The target was a type III secretion protein from Phyllobacterium.

Target sequence: MSETRNISNEASGPIAAQPDWNDLVSNPAKLVHPERIATCYDNVITSEVAKQLQASDRVQRQLAILLMDRFALPELPQAASLELDDINLMVQPADRISELIPLAGAVFWSQFLAGEIRTNEVAELKRRIGETAFHAALSNRDLAGNLPSPENLDALEATLEADGYRCLASWHAALPSAIGAWARLKHASDRSLTPFPDTRQRGLGATIMRRLAANLDASSPGEEA

Starting minibinder: MSKDVEELKKELKYLIKSSNKNGDNARIALSLILLVFDLLSDDDDDFDGELIDNVVDSVKKLLEKFFDKEVADEIWEKLQLIIKELKKKK

A model of the two together, with the target as the first chain:
């Protein structure tokens, strides 16, 4: 009996939870951008004080209740309904995810970026979008968005960032609604996170985010080394 | 410790709930004050006095924003008594 446990009904439910996800379910206030906590107090506390509160294990329950009330959030579900790449991305701090935005935009535009062969234009593109984003585009051309050429490099830079955020928002929309609601609060409120309107582009954007998450170097127990 | 402090907390909660024209403001104020209590109840020797001071300063600003001056001062005075009693246990 104790040696035969390959059925889920002998556990307290389907447990695919990794230690970091279990911590987030228990302490969801650690997930959100500190300004969301400050918003709950009508911005009387600074984002820096909110970040310090967020780090305090003692106040996590109170912060979670406040956030759920202020933003009409459901409780985070157990991780059994999530793919590994979604868990890996959900556990990342906002700064880490923000680093992915230019990469996601570059991957979405990779048909254009990978097609550029003039040496001076390649050098200028690298200066504009960065080496890391350019290499991400070349490495992930299978996820290109089939886009027309941009009008100029300034328009390209703005569009890369916007489409990077659309990729992120499309990934939020692909999550179970409760998890997606919490995921959106990880990011500062100064940018609207609107997914791509086209269904194929939404699916592509979510896939781009998952691909980039699979390449993250994380010390989290929820990610295979 | 427990009786005098708990009675003061009860009086403070009642004052906040009874004095606010906007129930959301009372809830926000009480939740921040309850945070101060939780931060002060930390038995850990690494108690963060600077964080507590920053949060307490924020409570003062919030009370001035949400309550009439006379009520805000009364809430503040009761809060300071509770903080003093909680710090005696450290």
């Amino acid at each position: 009996m104790s040696e035969t446990r390959n059925i889920s009904n002998e556990a307290s439910g389907p447990i695919a939870a990794q230690p970091d996800w279990n911590d987030l379910v228990s302490n969801p206030a650690k997930l959100v951008h500190p300004e969301r906590i400050a918003t709950c107090y009508d911005n009387v506390i600074t984002s820096e004080v909110a970040k310090q509160l967020q780090a305090s294990d003692r106040v996590q329950r109170q912060l979670a209740i406040l956030l759920m009330d202020r933003f009409a959030l459901p409780e985070l579900p157990q991780a059994a309904s999530l793919e590994l790449d979604d868990i890996n991305l959900m556990v990342q701090p906002a700064d880490r995810i923000s680093e992915l935005i230019p990469l996601a935009g570059a991957v979405f535009w990779s048909q254009f970026l990978a097609g550029e062969i003039r040496t001076n234009e390649v050098a200028e593109l690298k200066r504009r979008i960065g080496e890391t984003a350019f290499h991400a585009a070349l490495s992930n051309r299978d996820l290109a968005g089939n886009l027309p050429s941009p009008e100029n490099l300034d328009a390209l830079e703005a569009t890369l960032e916007a489409d990077g955020y659309r990729c992120l928002a499309s990934w939020h929309a692909a999550l179970p609604s409760a998890i997606g609601a919490w995921a959106r609060l990880k990011h500062a409120s100064d940018r609207s996170l609107t997914p791509f309107p086209d269904t194929r582009q939404r699916g592509l954007g979510a896939t781009i985010m998952r691909r980039l998450a699979a390449n993250l170097d994380a010390s989290s127990p929820g990610e295979e080394a | 410790m427990s009786k005098d402090v708990e009675e003061l907390k009860k009086e403070l909660k009642y004052l906040i709930k009874s004095s606010n024209k906007n129930g959301d403001n009372a809830r926000i104020a009480l939740s921040l004050i309850l945070l101060v209590f939780d931060l002060l109840s930390d038995d850990d020797d690494d108690f963060d006095g600077e964080l507590i001071d920053n949060v307490v300063d924020s409570v003062k600003k919030l009370l001035e924003k949400f309550f009439d001056k006379e009520v805000a001062d009364e809430i503040w005075e009761k809060l300071q008594l509770i903080i003093k009693e909680l710090k005696k246990k450290k």

Nothing here was measured; every structure and outcome is a computed prediction.

The first step gave the binder valine in place of Ser31, lysine in place of Leu34 and aspartate in place of Ser58. Predicted binding was greatly reduced, and the starting design remained the reference, the best so far. Ser31 had grazed the target's Tyr41, Gln62 and Leu66, the Leu34 backbone had hydrogen-bonded to Gln62, and Ser58 had rested against target Ile45. The variant could not be placed reliably. A charge beside nonpolar Ile45 may have been costly, but no mutation was isolated.

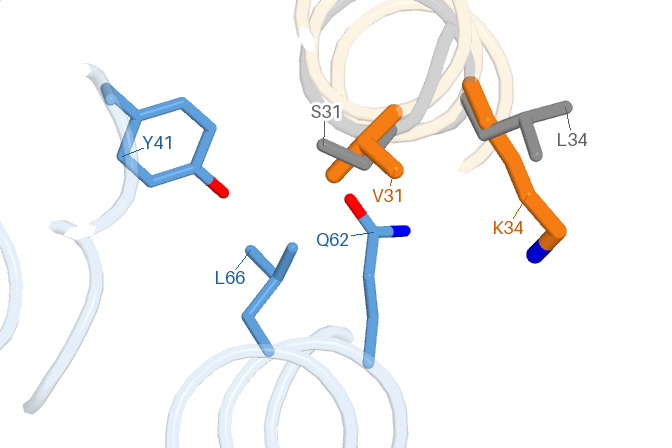
Valine and lysine in place of Ser31 and Leu34 near target Tyr41, Gln62 and Leu66, with old side chains gray, new ones orange and target residues blue. Dashes in these pictures mark polar contacts in a single prediction; the text counts only contacts that most of the models share.

Asparagine in place of Ser31, on the binder's second helix, was predicted to be neutral. The longer side chain settled against target Leu66, which serine had only brushed, but this brought no clear advantage and the reference stood.

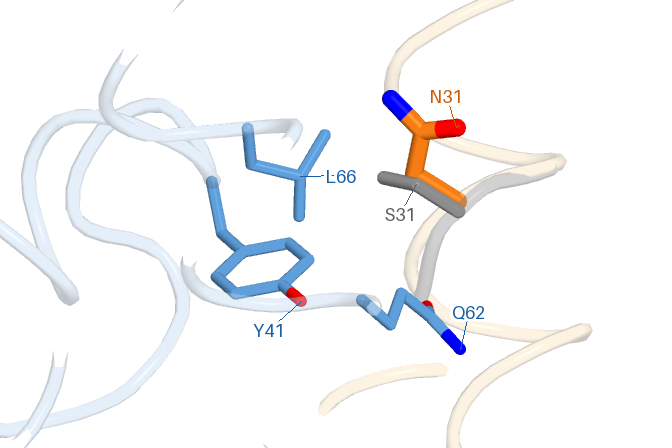
Asparagine in place of Ser31, with target Tyr41, Gln62 and Leu66.

With isoleucine in place of Leu40, farther along that helix, predicted binding was unchanged. Neither isomer made lasting contact with the target. Binder Leu35 lost its packing against target Tyr41 and Gln62 at no evident cost, and the mutation was not kept.

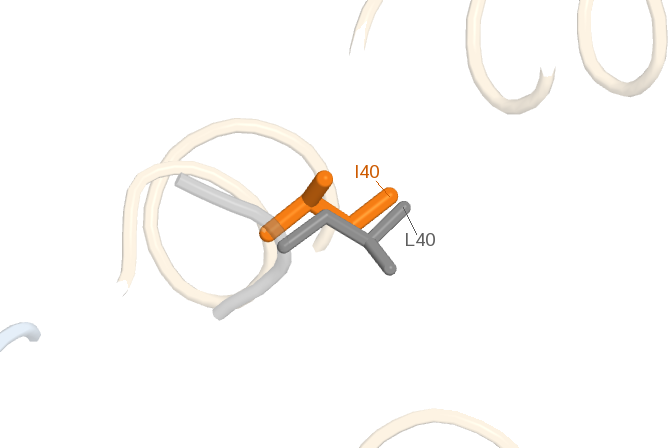
Isoleucine in place of Leu40, with no target residue near enough to show.

The next step, asparagine in place of Leu34, was computed to be neutral and was also set aside. This second-helix position bonded to target Gln62 through its backbone, which asparagine could do as well as leucine. Nearby, binder Ser31 gained a hydrogen bond to target Tyr41.

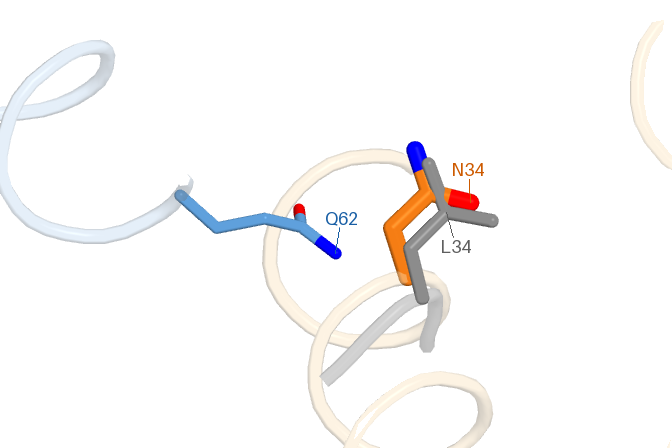
Asparagine in place of Leu34, beside target Gln62.

With glycine in place of Ser58, on the third helix, the modelled interface improved. Serine had packed against target Ile45, whereas glycine only skimmed Val44 and Ile45. Elsewhere, binder Ser31 hydrogen-bonded to target Tyr41, and binder Leu39 and Lys61 reached target Leu53 and Val44, respectively. Binder Leu35 and Phe66 gave up packing on target Gln62 and Asp42. Glycine usually destabilizes a helix, but removing the side chain may have let its neighbors fit more closely. This design became the reference.

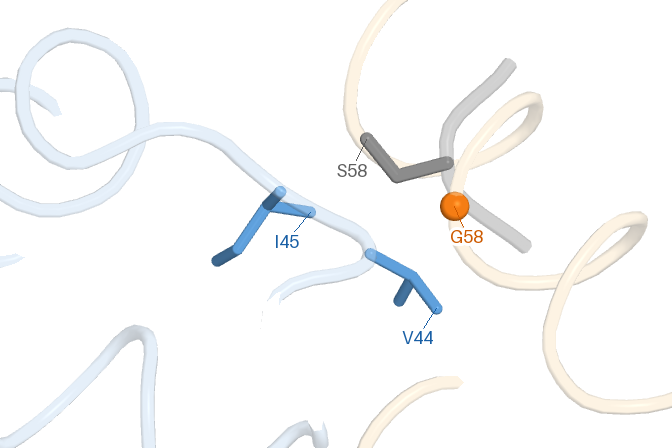
Glycine in place of Ser58, opposite target Val44 and Ile45.

Tyrosine in place of the binder's loop residue Asp42 made no appreciable difference in silico. The ring lay against target Arg58, which aspartate had scarcely reached, but binder Leu34 and Asp38 lost their hydrogen bonds to target Gln62. Gains and losses may have cancelled, and the reference was retained.

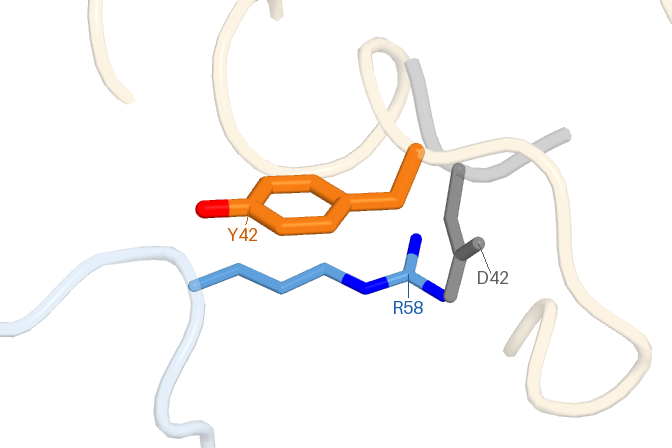
Tyrosine in place of binder Asp42, next to target Arg58.

Aspartate in place of Leu39, lysine in place of Leu51 and glutamate in place of Lys61 came together. The modelled interface deteriorated sharply, leaving no dependable arrangement of the complex. In the reference, Leu39 had covered the target's Leu53 and Val59, Leu51 its Gln52 and Leu53, and Lys61 its Val44. Charged groups are costly to strip of water, so they probably made poor substitutes for leucines on this largely nonpolar surface, though each mutation's share was unknown.

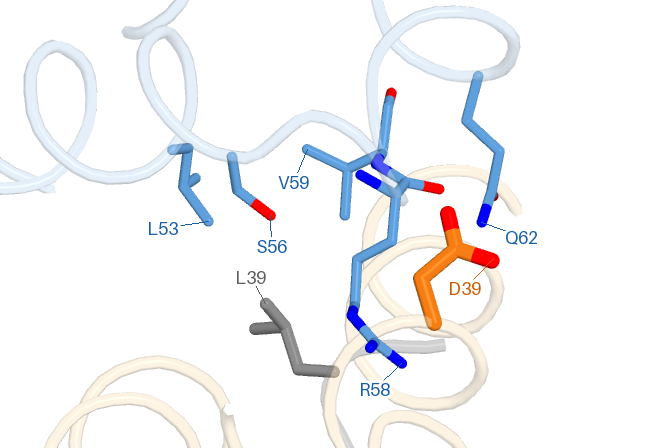
Aspartate in place of Leu39, overlaid on the earlier design's pose, with target Leu53, Ser56, Arg58, Val59 and Gln62.

Proline in place of Leu51 underperformed the reference in silico. Leucine's packing against target Gln52 and Leu53 vanished, and binder Leu39 also lost hold of Leu53. Proline has a shorter reach and lacks the backbone amide hydrogen, so it may have both uncovered the patch and disturbed the third helix.

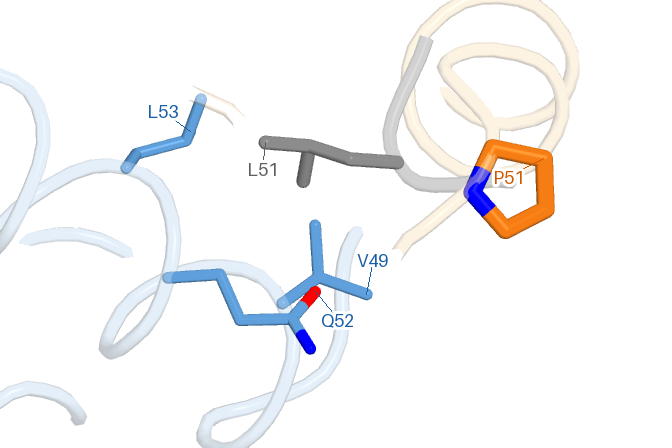
Proline in place of Leu51, with target Val49, Gln52 and Leu53.

Lysine in place of Leu32, on the second helix, was predicted to be strongly deleterious. Like leucine, it leaned on target Tyr41, and it also reached target Leu66 and hydrogen-bonded to the backbone of target Cys40. However, binder Ile28 and Ser31 lost their contacts with Tyr41, and binder Leu34 its bond to target Gln62. The new contacts probably could not repay these losses and the partial burial of a charge.

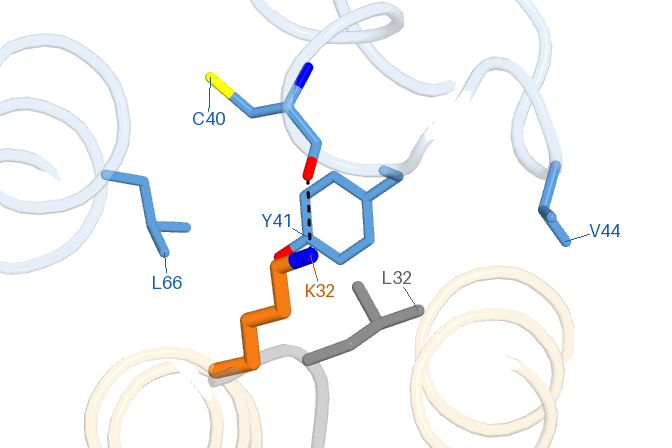
Lysine in place of Leu32, among target Cys40, Tyr41, Val44 and Leu66.

The following step put valine in place of Ile28, asparagine in place of Ser31 and glycine in place of binder Asp42. The combination outperformed the reference in silico. Val28 preserved the packing on target Tyr41. Asn31 kept serine's hydrogen bond to Tyr41, added bonds to the side chain and backbone of target Gln62, and lay against target Leu66. Gly42, like aspartate, hardly met target Arg58, but binder Asp46 now formed a salt bridge with it, perhaps helped by a more flexible loop. Binder Leu34 and Asp38 lost their bonds to Gln62.

An amide can both donate and accept hydrogen bonds, which seemed to suit this site. Yet Asn31 alone had been neutral in the starting design, so no single mutation could take the credit. All three joined Gly58 in the new reference.

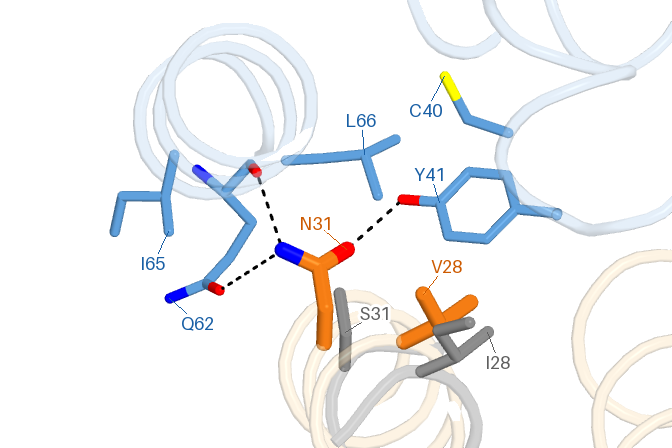
Asparagine and valine in place of Ser31 and Ile28, with target Cys40, Tyr41, Gln62, Ile65 and Leu66.

Phenylalanine in place of Leu39 was computed to be unfavorable. It still contacted target Leu53 and Val59, but the backbone hydrogen bond to target Arg58 disappeared. Binder Asn31 and Leu34 each lost contacts with target Gln62, and binder Leu35 with target Leu63. The rigid ring may have been too bulky, shifting the second helix.

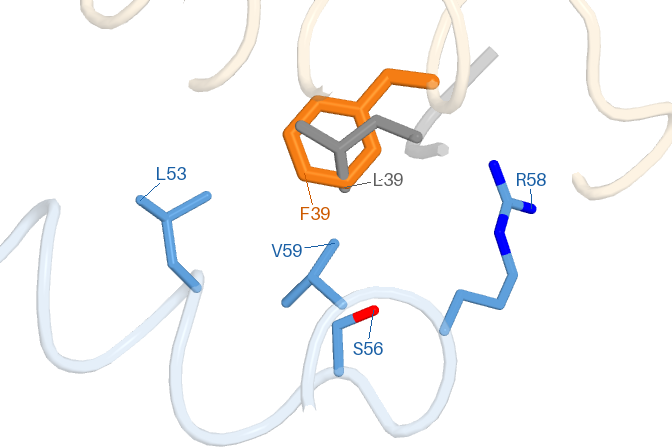
Phenylalanine in place of Leu39, with target Leu53, Ser56, Arg58 and Val59.

Glutamine in place of Leu34, valine in place of Leu35 and isoleucine in place of Lys87 left predicted binding about the same and were not adopted. Gln34 still rested on target Gln62. Val35 held on to target Leu53 and Val59 while trading Leu63 for Gln62, suggesting that a smaller nonpolar side chain could serve. Position 87, on the fourth helix, had no stable target contact in either form.

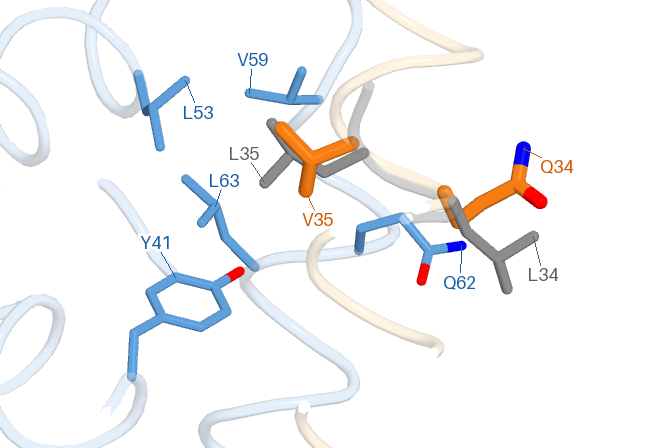
Valine and glutamine in place of Leu35 and Leu34, with target Tyr41, Leu53, Val59, Gln62 and Leu63.

Valine in place of Ile83 was predicted to be neutral, so the reference stayed. Neither side chain engaged the target from the fourth helix. Binder Asp43 and Asp46 lost some contact with target Arg58, for no apparent reason, although the salt bridge survived.

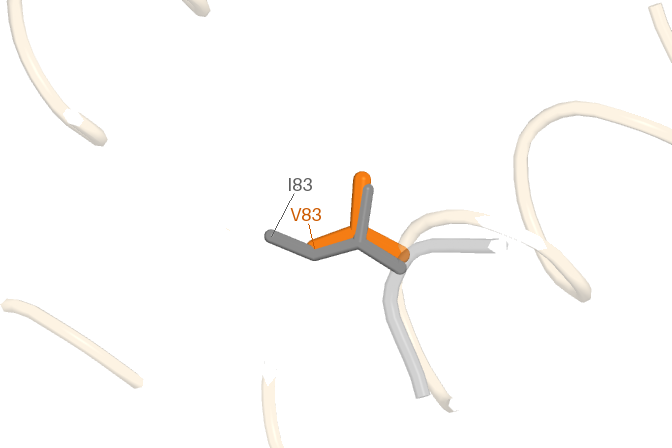
Valine in place of Ile83, with no target residue within drawing range.

Another step combined isoleucine in place of Asp46, tryptophan in place of Phe47 and alanine in place of Lys61. It performed on a par with the reference in silico and was not carried forward. In the loop, Ile46 forfeited the salt bridge to target Arg58, while Trp47 packed against target Ser56 where phenylalanine had only grazed Arg58, possibly compensating. Ala61 still touched target Val44, suggesting that this contact did not need lysine's charge.

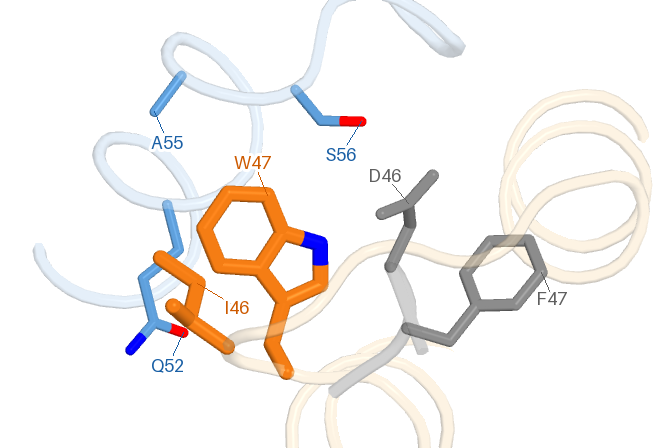
Isoleucine and tryptophan in place of Asp46 and Phe47, with the old binder overlaid on the new pose near target Gln52, Ala55 and Ser56.

With aspartate in place of Leu32 and tryptophan in place of both Leu39 and Leu51, the modelled interface deteriorated severely. These leucines had covered target Tyr41, Gln52, Leu53 and Val59, and no trustworthy placement emerged without them. Charge at position 32 and bulk at 39 echoed earlier unfavorable steps, but the three effects could not be separated.

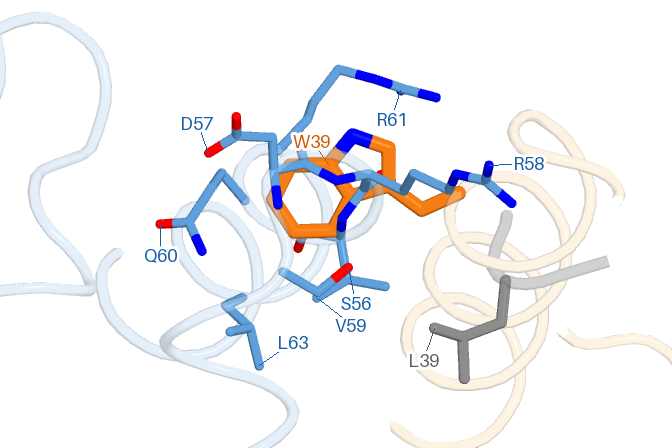
Tryptophan in place of Leu39, overlaid on the earlier design's pose, with target residues including Ser56, Arg58, Val59 and Leu63.

The best design overall carried Val28, Asn31, Gly42 and Gly58. It far outperformed the start in silico, and its interface was predicted with confidence.

Its sequence: MSKDVEELKKELKYLIKSSNKNGDNARVALNLILLVFDLLSGDDDDFDGELIDNVVDGVKKLLEKFFDKEVADEIWEKLQLIIKELKKKK

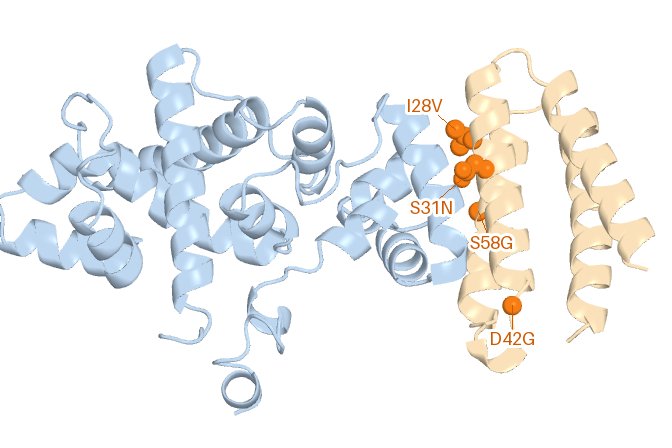
The final complex, with the target pale blue, the binder pale orange and side chains that differ from the start as orange spheres.

Against this target, the predictions favored an interface carried by the binder's second and third helices. Medium-sized aliphatic side chains at binder positions 35, 39, 51 and 55 covered the patch around target Leu53 and Val59, while those at 28 and 32 met target Tyr41. Glycine was preferred to serine at binder position 58, with Lys61, Leu62 and Lys65 lying against target Val44.

Polar contacts completed the preferred model. Binder Asn31, favored in company with Val28 and Gly42, linked target Tyr41 and Gln62. Binder Arg27, Asp46 and Lys65 paired with target Asp69, Arg58 and Asp42, respectively, although Asp46 could be replaced alongside other mutations. The predictions argued against charge at binder position 32, an aromatic ring at 39 and proline at 51, and, on the weaker evidence of combined mutations, against charges at 39, 51 and 58.